# Nanobody mutations against a Streptomyces cytochrome P450

Target, cytochrome P450 from Streptomyces (possibly a single domain of it): MPTTDMPLAPMSPDAAISAFSYLRAVQADDVEADREFASGEPRMPELLVDVVERIVVPVTALPGPEAGEPCADTFALEALGRVFVTSLRSWAQAGPDTAEGVARAVIDFAAQFLTEDHEDVADTLRQLEAVGVGQALDAHPAPATRTRCA

Starting nanobody, numbered sequentially along the chain: QVQLVETGGGLVQAGGSLRLSCVASGGTGSIIAMGWFRQAPGKERDFVAGIRVIGGRTYYQDSVKGRFTISRDNAKNTVYLQMNSLKPEDTAVYYCKADRLGPDGSFGVGPVWGRGTLVTVSS

Structure prediction before any mutation:
Amino acid sequence: MPTTDMPLAPMSPDAAISAFSYLRAVQADDVEADREFASGEPRMPELLVDVVERIVVPVTALPGPEAGEPCADTFALEALGRVFVTSLRSWAQAGPDTAEGVARAVIDFAAQFLTEDHEDVADTLRQLEAVGVGQALDAHPAPATRTRCA
Amino acid sequence: QVQLVETGGGLVQAGGSLRLSCVASGGTGSIIAMGWFRQAPGKERDFVAGIRVIGGRTYYQDSVKGRFTISRDNAKNTVYLQMNSLKPEDTAVYYCKADRLGPDGSFGVGPVWGRGTLVTVSS
């Protein structure tokens, strides 16, 4: 089968780590780290959109554990998430100078949808990073001759 | 792949307590929610309690609120269900469930279920 039917290419672990390092720097208002990451990765706005599309939106739209299967609410959240991704992608295309604005939008989204009252969004970002790196590592397993998948 | 193993089931008198454990192993980094369901003979599998990995929000079926507590130990990839004030109607096979994020950012590759552990509450 041709691969033209694949919905999305998974993020590499390095790309995921880079994007989350930047999100943490922006969330912490670490101006020097923010500047360093932005200058070191001109595609940072694109990487941030990838994080939203592959990690943040699916985590947000996951059916509540009580549902067990996707339902109308899941479908609606996924559709709203696609609109968010489309809007961020359009913004990101304006160039690398959009990185901080896109990052703050991602942080605000995580604060509103994924962070409980009185919780620190920094903890949410660390949890999202763990899941996202896990996703990336699952998609890019260590090379091995004739080894079993974990 | 992710595997789930439940322990802690058994026979207990009404009013008693049990603590169920579910240990996840394999590629557990993609797990984004875990929970407990139960199935009494002749009935559908029914939600009991759940916990999200991101944010730690917990969810409970109304009939178990105040009696059951779900918690998670990230370091051990383990979710627990503390069941207090047990009633005969809590008798069921209890299943652990894990929801996963797929490598392509989809809702994933479907949930993973454990083999179940039997809880019997006698009057």
């Amino acid at each position: 089968m041709p691969t033209t039917d694949m919905p999305l290419a998974p993020m590499s672990p390095d790309a995921a780590i880079s994007a989350f390092s930047y999100l943490r720097a922006v969330q912490a208002d670490d101006v020097e780290a923010d500047r360093e990451f932005a200058s070191g990765e001109p595609r940072m706005p694109e990487l941030l959109v990838d994080v939203v599309e592959r990690i943040v939106v699916p985590v947000t739209a996951l059916p509540g554990p009580e549902a067990g299967e996707p339902c109308a609410d899941t479908f609606a959240l996924e559709a709203l998430g696609r609109v968010f991704v489309t809007s961020l992608r359009s913004w990101a295309q304006a160039g690398p100078d959009t990185a901080e604005g896109v990052a703050r939008a991602v942080i605000d989204f995580a604060a509103q949808f994924l962070t409980e009252d009185h919780e620190d969004v920094a903890d949410t970002l660390r949890q999202l990073e763990a899941v996202g790196v896990g996703q990336a590592l699952d998609a890019h397993p260590a090379p091995a001759t004739r080894t079993r998948c974990a | 792949q992710v595997q789930l193993v439940e322990t802690g089931g058994g026979l207990v008198q009404a009013g008693g307590s049990l603590r169920l454990s579910c240990v996840a192993s394999g590629g557990t980094g993609s797990i984004i929610a875990m929970g407990w369901f139960r199935q009494a003979p002749g009935k559908e599998r029914d939600f009991v309690a759940g916990i999200r990995v991101i944010g730690g929000r917990t969810y409970y079926q109304d009939s178990v609120k105040g009696r059951f507590t779900i918690s998670r130990d990230n370091a051990k990839n383990t979710v627990y269900l503390q069941m207090n004030s047990l009633k005969p109607e809590d008798t069921a096979v209890y299943y652990c469930k894990a929801d996963r994020l797929g490598p392509d950012g989809s809702f994933g590759v479907g949930p993973v279920w454990g083999r179940g552990t039997l809880v019997t509450v006698s009057s």

All structures and effects described here were computed, and none was confirmed by experiment.

Trial 1. p.Ser106Gly, in the nanobody's CDR3, left computed binding about level with the starting design, which remained the reference. Neither serine nor glycine kept a steady contact with the target, so the serine hydroxyl probably contributed little. Nearby, binder Pro103 left target Ala139 and binder Phe107 left target Ala61, at no evident cost.

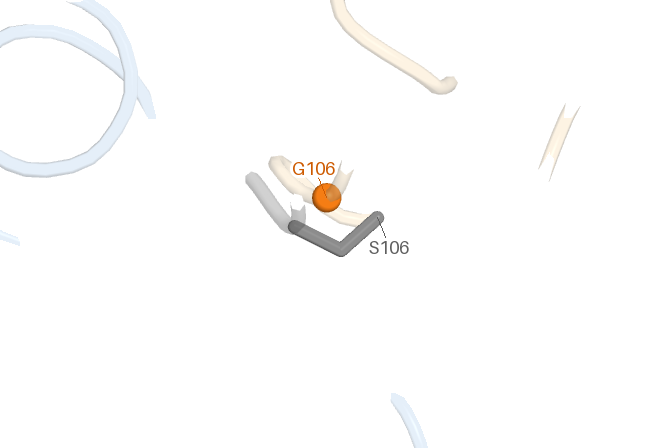
Close-up of p.Ser106Gly, with the old side chain gray and the new one orange; target residues are blue in these views, but none lies close enough to be drawn here. Here and below, any dashes link polar atoms that lie close in one sampled model; the description keeps to bonds found in a majority of the models.

Trial 2. p.Gly55Asn/p.Ser106Pro gave a predicted gain and became the reference. In CDR2, Gly55 had offered only a backbone hydrogen bond to target Gln127. Asn55 kept it and added hydrogen bonds to the target's Glu119, Thr124, Gln127 and Leu114 backbone. A small amide that both donates and accepts hydrogen bonds plausibly suits this polar cluster. In CDR3, Pro106 settled against target Pro58 and Leu62, where serine had made no lasting contact. Binder Arg57 also gained a salt bridge to target Glu119, while binder Ile54 lost some hydrophobic contact. The trial did not separate the two mutations' contributions.

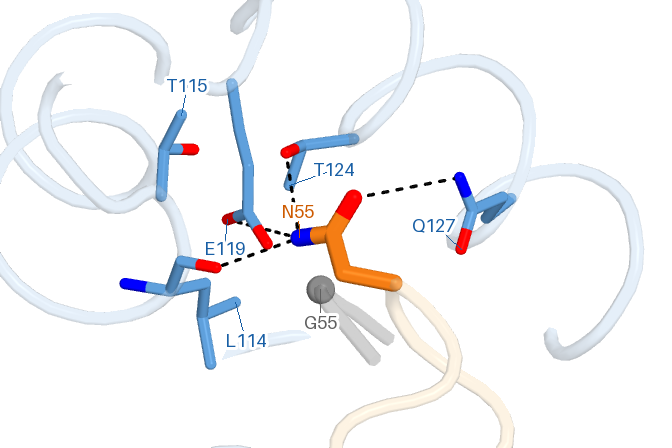
Close-up of p.Gly55Asn with target Leu114, Thr115, Glu119, Thr124 and Gln127.

Trial 3. With p.Ile54Tyr, predicted affinity decreased sharply, and the mutation was dropped. Ile54 in CDR2 had rested against the target's helical Gln127 and Leu128. The tyrosine variant could not be placed on the target reliably, so its contacts were unknown. A long, rigid phenol may not fit a space that accommodates a compact branched side chain.

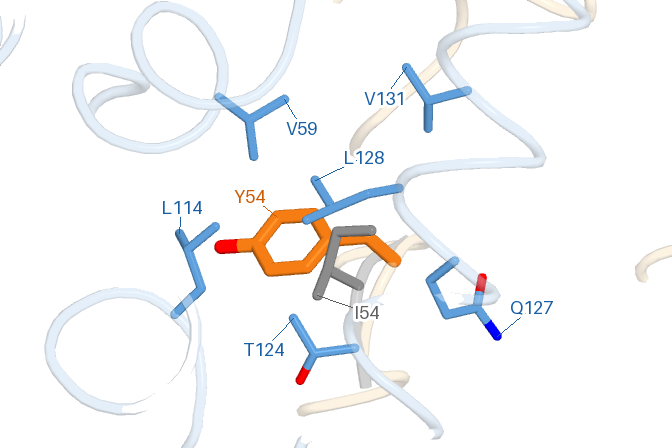
Close-up of p.Ile54Tyr with target Val59, Leu114, Thr124, Gln127, Leu128 and Val131.

Trial 4. p.Pro111Arg made the nanobody a better predicted binder and was carried forward. Pro111 in CDR3 had no persistent contact, whereas arginine reached a target loop, forming a salt bridge with Glu69 and a hydrogen bond to the Gly68 backbone. A long, positive side chain likely complemented this acidic stretch. The gain came even though binder Lys97 gave up its own bond to target Gly68 and binder Pro106 moved off target Pro58 and Leu62.

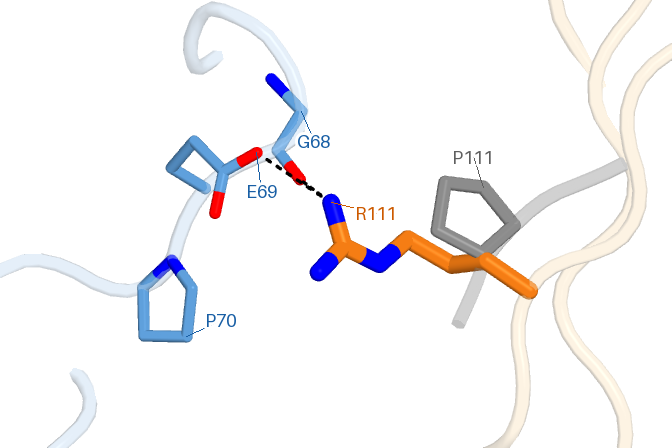
Close-up of p.Pro111Arg with target Gly68, Glu69 and Pro70.

Trial 5. p.Gly29Thr/p.Asn55Tyr produced a large predicted loss and was discarded. In CDR1, Gly29 had hydrogen-bonded through its backbone to target Asp138, and threonine instead lay against target Gly134. In CDR2, Tyr55 kept the backbone bond to target Gln127 but lost asparagine's other hydrogen bonds, turning to target Thr115 and Glu116. Disruption of that polar network was a plausible cause, although the threonine could also have contributed.

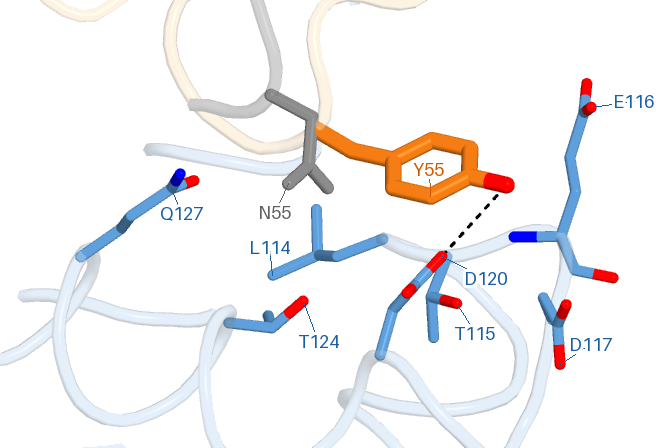
Close-up of p.Asn55Tyr with target residues including Leu114, Thr115, Glu116, Thr124 and Gln127.

Trial 6. After p.Ser30Arg/p.Ile32Met, both in CDR1, computed binding went far down, and neither was kept. Ser30 had sat against target Gln135 with a backbone hydrogen bond to target Asp138, and Ile32 had covered the target's hydrophobic Val59, Leu62 and Val131. No dependable model of the mutant complex emerged. The longer side chains may have crowded this surface, but the loss could not be assigned to either.

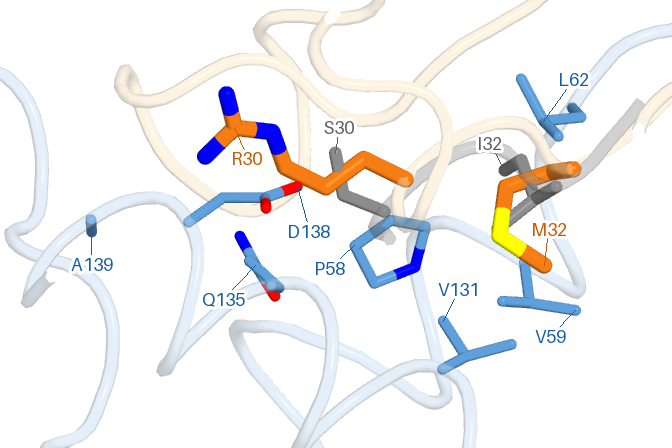
Close-up of p.Ser30Arg/p.Ile32Met with target Pro58, Val59, Leu62, Val131, Gln135, Asp138 and Ala139.

Trial 7. p.Ala33Phe/p.Tyr59Trp/p.Pro103Ile increased predicted affinity, and all three entered the reference. Ala33 in CDR1 had only grazed target Leu62, while phenylalanine lay against both Leu62 and Pro63. In CDR2, Tyr59 had contacted target Pro65, and tryptophan moved to Pro63. Aromatic rings stack well on proline, which may explain why this loop accepted them. In CDR3, Ile103 only brushed target Pro7 and Pro10, where proline had rested on Pro7. The binder's framework Phe37 and Phe47 gained contacts with target Glu66 and Ala67, respectively, and binder Arg52 reached target Val59. No single mutation could be credited.

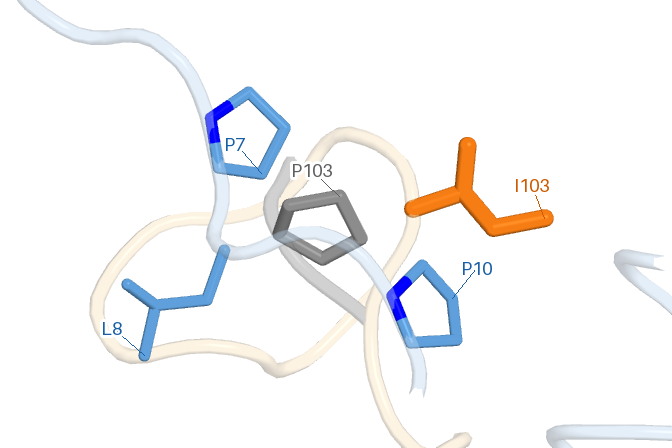
Close-up of p.Pro103Ile with target Pro7, Leu8 and Pro10.

Trial 8. p.Phe33Arg/p.Arg52Gly yielded a much poorer predicted binder and was set aside. Arg33 in CDR1 hydrogen-bonded to the backbone of target Val59 and Ala61 and still touched Pro63, but lost phenylalanine's contact with Leu62. In CDR2, Arg52 had lain along target Val59, Leu62 and Leu114 and hydrogen-bonded to the Leu114 backbone, all of which glycine gave up. The framework contacts with target Glu66 and Ala67 went too. The new hydrogen bonds apparently could not make up for so much lost contact.

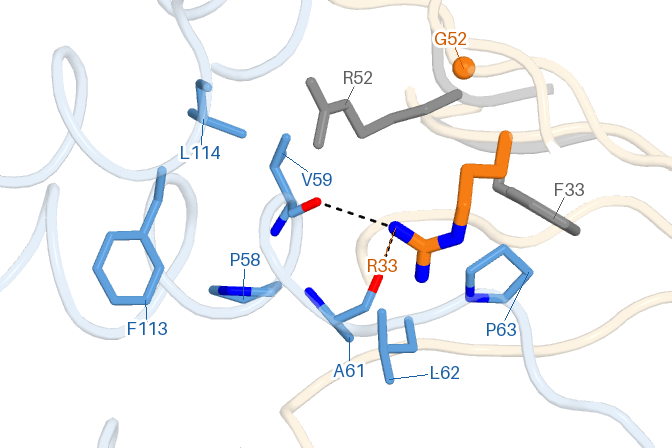
Close-up of p.Phe33Arg/p.Arg52Gly with target residues including Val59, Ala61, Leu62, Pro63 and Leu114.

Trial 9. p.Arg57Lys made no appreciable difference to predicted affinity, so the reference kept arginine. By this point the CDR2 residue formed a salt bridge with Glu116 in a target loop, and lysine did the same. Either positive side chain seemed adequate.

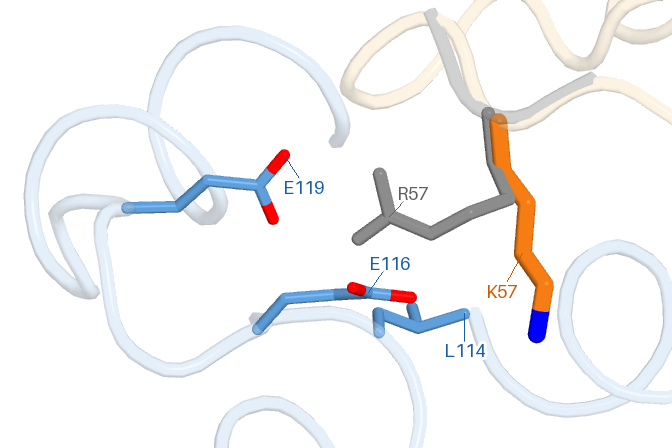
Close-up of p.Arg57Lys with target Leu114, Glu116 and Glu119.

Trial 10. p.Phe33Ala/p.Asn55Gly, which restored two starting residues, sent computed binding steeply down and was not retained. Ala33 in CDR1 no longer reached target Leu62 and Pro63. Gly55 in CDR2 kept only the backbone bond to target Gln127, losing the side-chain network. Binder Trp59 also left target Pro63, and binder Lys97 lost a salt bridge to target Glu66. A new salt bridge from binder Arg52 to target Glu116 did not appear to compensate. The result supported Phe33 and Asn55 as a pair without ranking them.

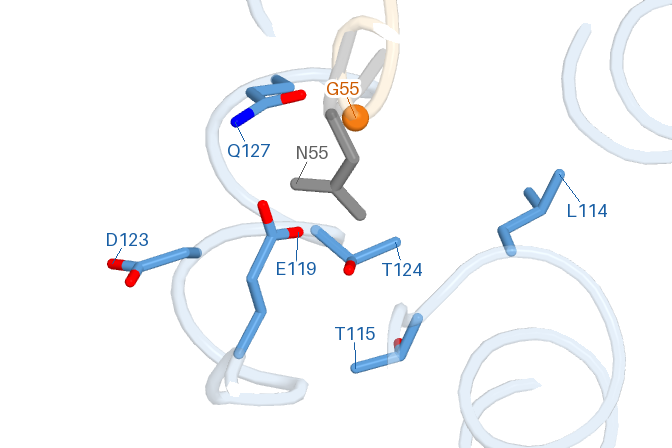
Close-up of p.Asn55Gly with target Leu114, Thr115, Glu119, Asp123, Thr124 and Gln127.

Trial 11. With p.Gly27Lys, computed binding was essentially unchanged, and the reference stood. Gly27 in CDR1 had been at the edge of contact with target Asp138. Lysine lay against that residue without forming a salt bridge, despite their opposite charges. Any benefit may have been offset elsewhere, as binder Phe47 left target Ala67 and binder Lys97 lost its pairing with target Glu66.

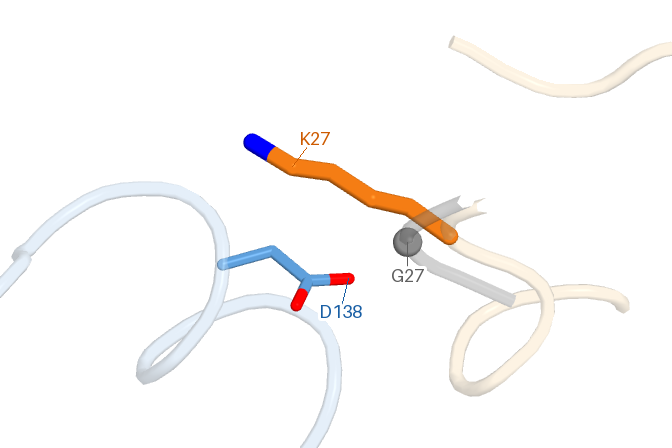
Close-up of p.Gly27Lys with target Asp138.

Trial 12. p.Gly105Ser brought a predicted gain and joined the reference. Glycine and serine alike made only glancing contact with target Pro7, so this CDR3 residue's own contacts did not explain the result. Elsewhere, binder Ser30 gained contact with target Gly134, binder Ile103 with target Ala139, and binder Phe107 with target Glu53. Serine allows fewer backbone conformations than glycine and may have favored a better-fitting loop shape.

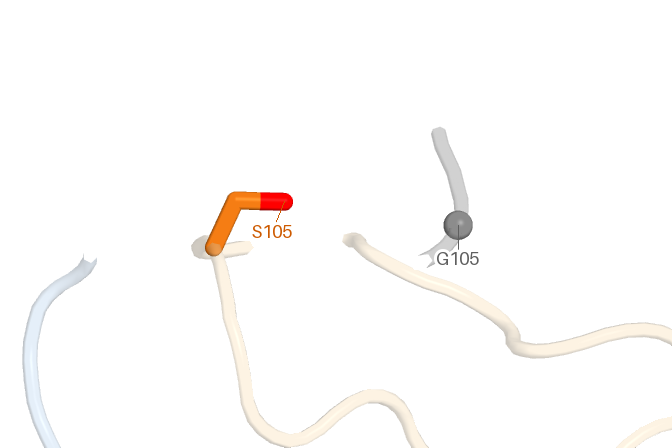
Close-up of p.Gly105Ser, with the old binder laid onto the new pose and no target residue near enough to be drawn.

Trial 13. For p.Ser30Gly/p.Ile32Phe/p.Arg100Gln, predicted affinity decreased greatly, and none was carried forward. In CDR1, Ser30 had contacted target Gly134 and Gln135 and hydrogen-bonded to Asp138, whereas glycine only skimmed that helix. Ile32 had fitted among target Pro58, Val59, Leu62 and Val131, but phenylalanine retained just Val59. In CDR3, Gln100 lost the salt bridge that arginine had made with target Asp138. Binder Thr28 and Gly29 picked up backbone hydrogen bonds to that aspartate, apparently too little to compensate. Any of the three mutations could have driven the loss.

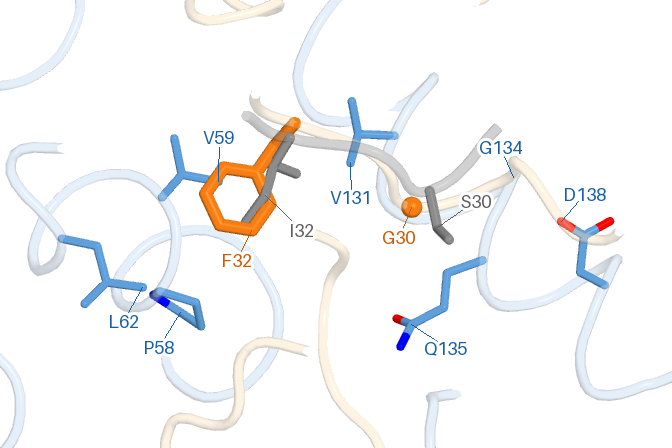
Close-up of p.Ser30Gly/p.Ile32Phe with target Pro58, Val59, Leu62, Val131, Gly134, Gln135 and Asp138.

Trial 14. p.Arg57Gln caused a large predicted loss, so arginine stayed. In the current reference this CDR2 residue was only marginally in contact with target Glu116, and glutamine made no steady contact, a small change for so large an effect. Binder Ser30 also lost target Gly134 and Asp138, and binder Phe33 lost target Leu62. Since lysine had been tolerated, positive charge near the target's acidic loop may have helped position the whole nanobody.

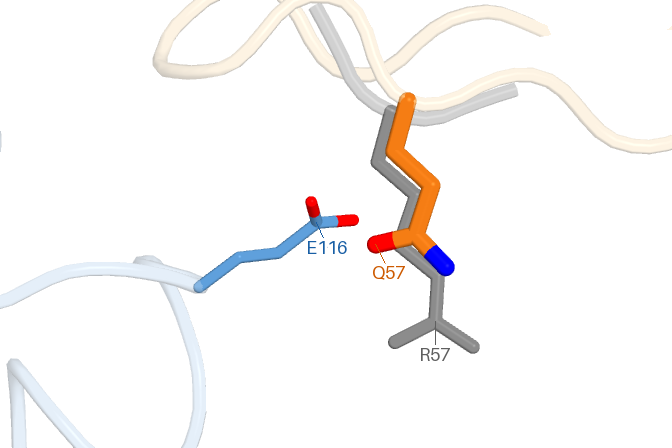
Close-up of p.Arg57Gln with target Glu116.

Trial 15. p.Trp59Phe/p.Pro106Ile was a far poorer predicted binder than the reference and was dropped. Phe59 in CDR2 still met target Pro63, though with a smaller ring. In CDR3, Pro106 had rested on target Glu53, while isoleucine contacted target Arg82, and neighboring binder Phe107 gained target Pro58 and Glu78. Binder Ile32 lost target Leu62 and binder Phe37 lost target Glu66. These changes suggested a shifted pose, but did not show which mutation was responsible.

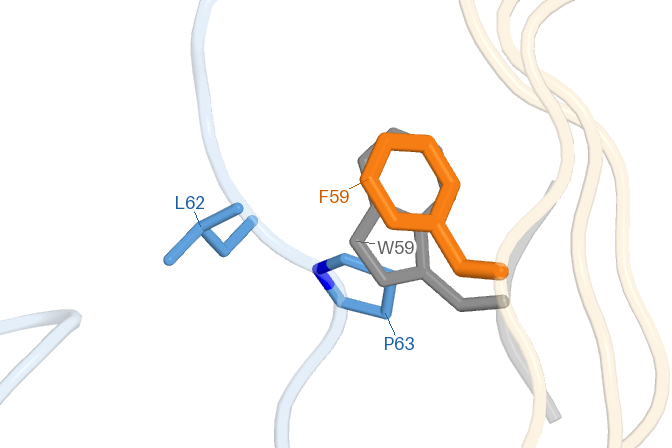
Close-up of p.Trp59Phe with target Leu62 and Pro63.

Trial 16. With p.Ser30Arg/p.Ile54Trp, computed binding went down heavily, and both were rejected. Ser30 in CDR1 had hydrogen-bonded to target Asp138, and Ile54 in CDR2 had nestled among target Val59, Gln127, Leu128 and Val131. The mutant's placement was too uncertain to read contacts from. Crowding at position 54 would agree with the tyrosine result in trial 3, but Arg30 had also been present in the loss of trial 6, so either could have mattered.

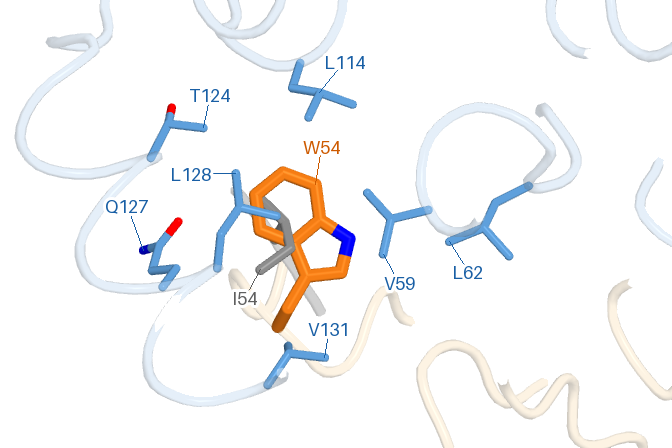
Close-up of p.Ile54Trp with target residues including Val59, Leu114, Gln127, Leu128 and Val131.

Trial 17. p.Asn55Phe decreased predicted affinity by a wide margin and was not kept. The ring lay against target Glu119, Thr124 and Gln127, but all the hydrogen bonds from this CDR2 position disappeared. Binder Ser30 and Arg52 lost contacts as well. This single mutation isolated the value of asparagine over phenylalanine, and together with the glycine and tyrosine variants it suggested that the site needed well-placed hydrogen bonds more than bulk.

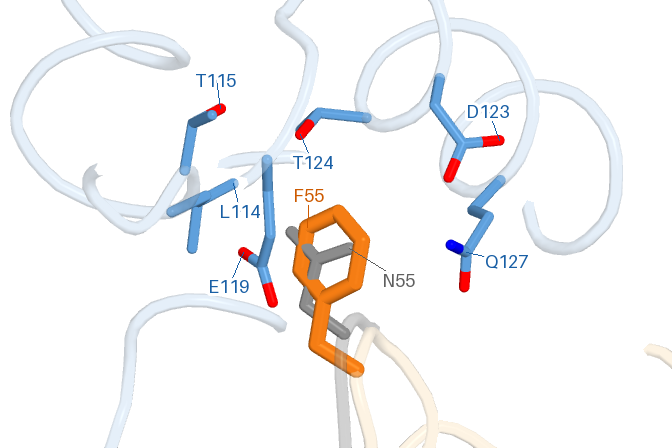
Close-up of p.Asn55Phe with target Leu114, Thr115, Glu119, Asp123, Thr124 and Gln127.

The best design overall was the reference set in trial 12, carrying p.Ala33Phe/p.Gly55Asn/p.Tyr59Trp/p.Pro103Ile/p.Gly105Ser/p.Ser106Pro/p.Pro111Arg. It was a far better predicted binder than the start, and its interface was modelled with confidence.

Final sequence: QVQLVETGGGLVQAGGSLRLSCVASGGTGSIIFMGWFRQAPGKERDFVAGIRVINGRTWYQDSVKGRFTISRDNAKNTVYLQMNSLKPEDTAVYYCKADRLGIDSPFGVGRVWGRGTLVTVSS

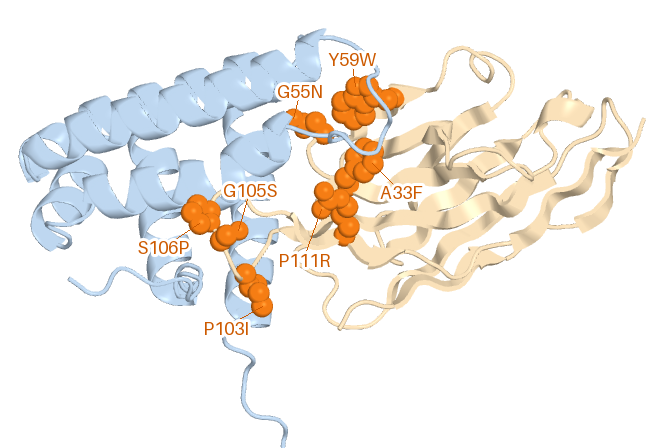
The whole final complex, with the target pale blue, the binder pale orange and the side chains that differ from the start as orange spheres.

The predictions favored compact aliphatic side chains on the target's hydrophobic surface around Pro58, Val59, Leu128 and Val131, supplied by binder Ile32, Ile54 and Leu101, with binder Arg52 lying across target Val59, Leu62 and Leu114. They favored aromatics along the target loop from Leu62 to Ala67, where binder Phe33 and Trp59 met Pro63 and framework Phe37 and Phe47 met Ala67. In CDR3, the best design combined Ser105 and Pro106 with Phe107, which lay against target Glu53, Val57, Arg82 and Val85.

At the polar sites, the predictions favored asparagine at binder position 55, facing target Glu119, Thr124, Gln127 and the Leu114 backbone, and retained binder Ser30 beside target Asp138. Positive binder residues suited the acidic patches: arginine or lysine at 57 near target Glu116, Arg100 at target Asp138, and Lys97 and Arg111, both finally paired with target Glu66.

The clearest things to avoid, each a large predicted loss on its own, were tyrosine at binder position 54, phenylalanine at 55 and uncharged glutamine at 57. Replacing binder Ser30, Ile32, Phe33, Arg52 or Arg100 was also disfavored, as was exchanging Trp59 and Pro106 together, though that evidence came only from combined mutations.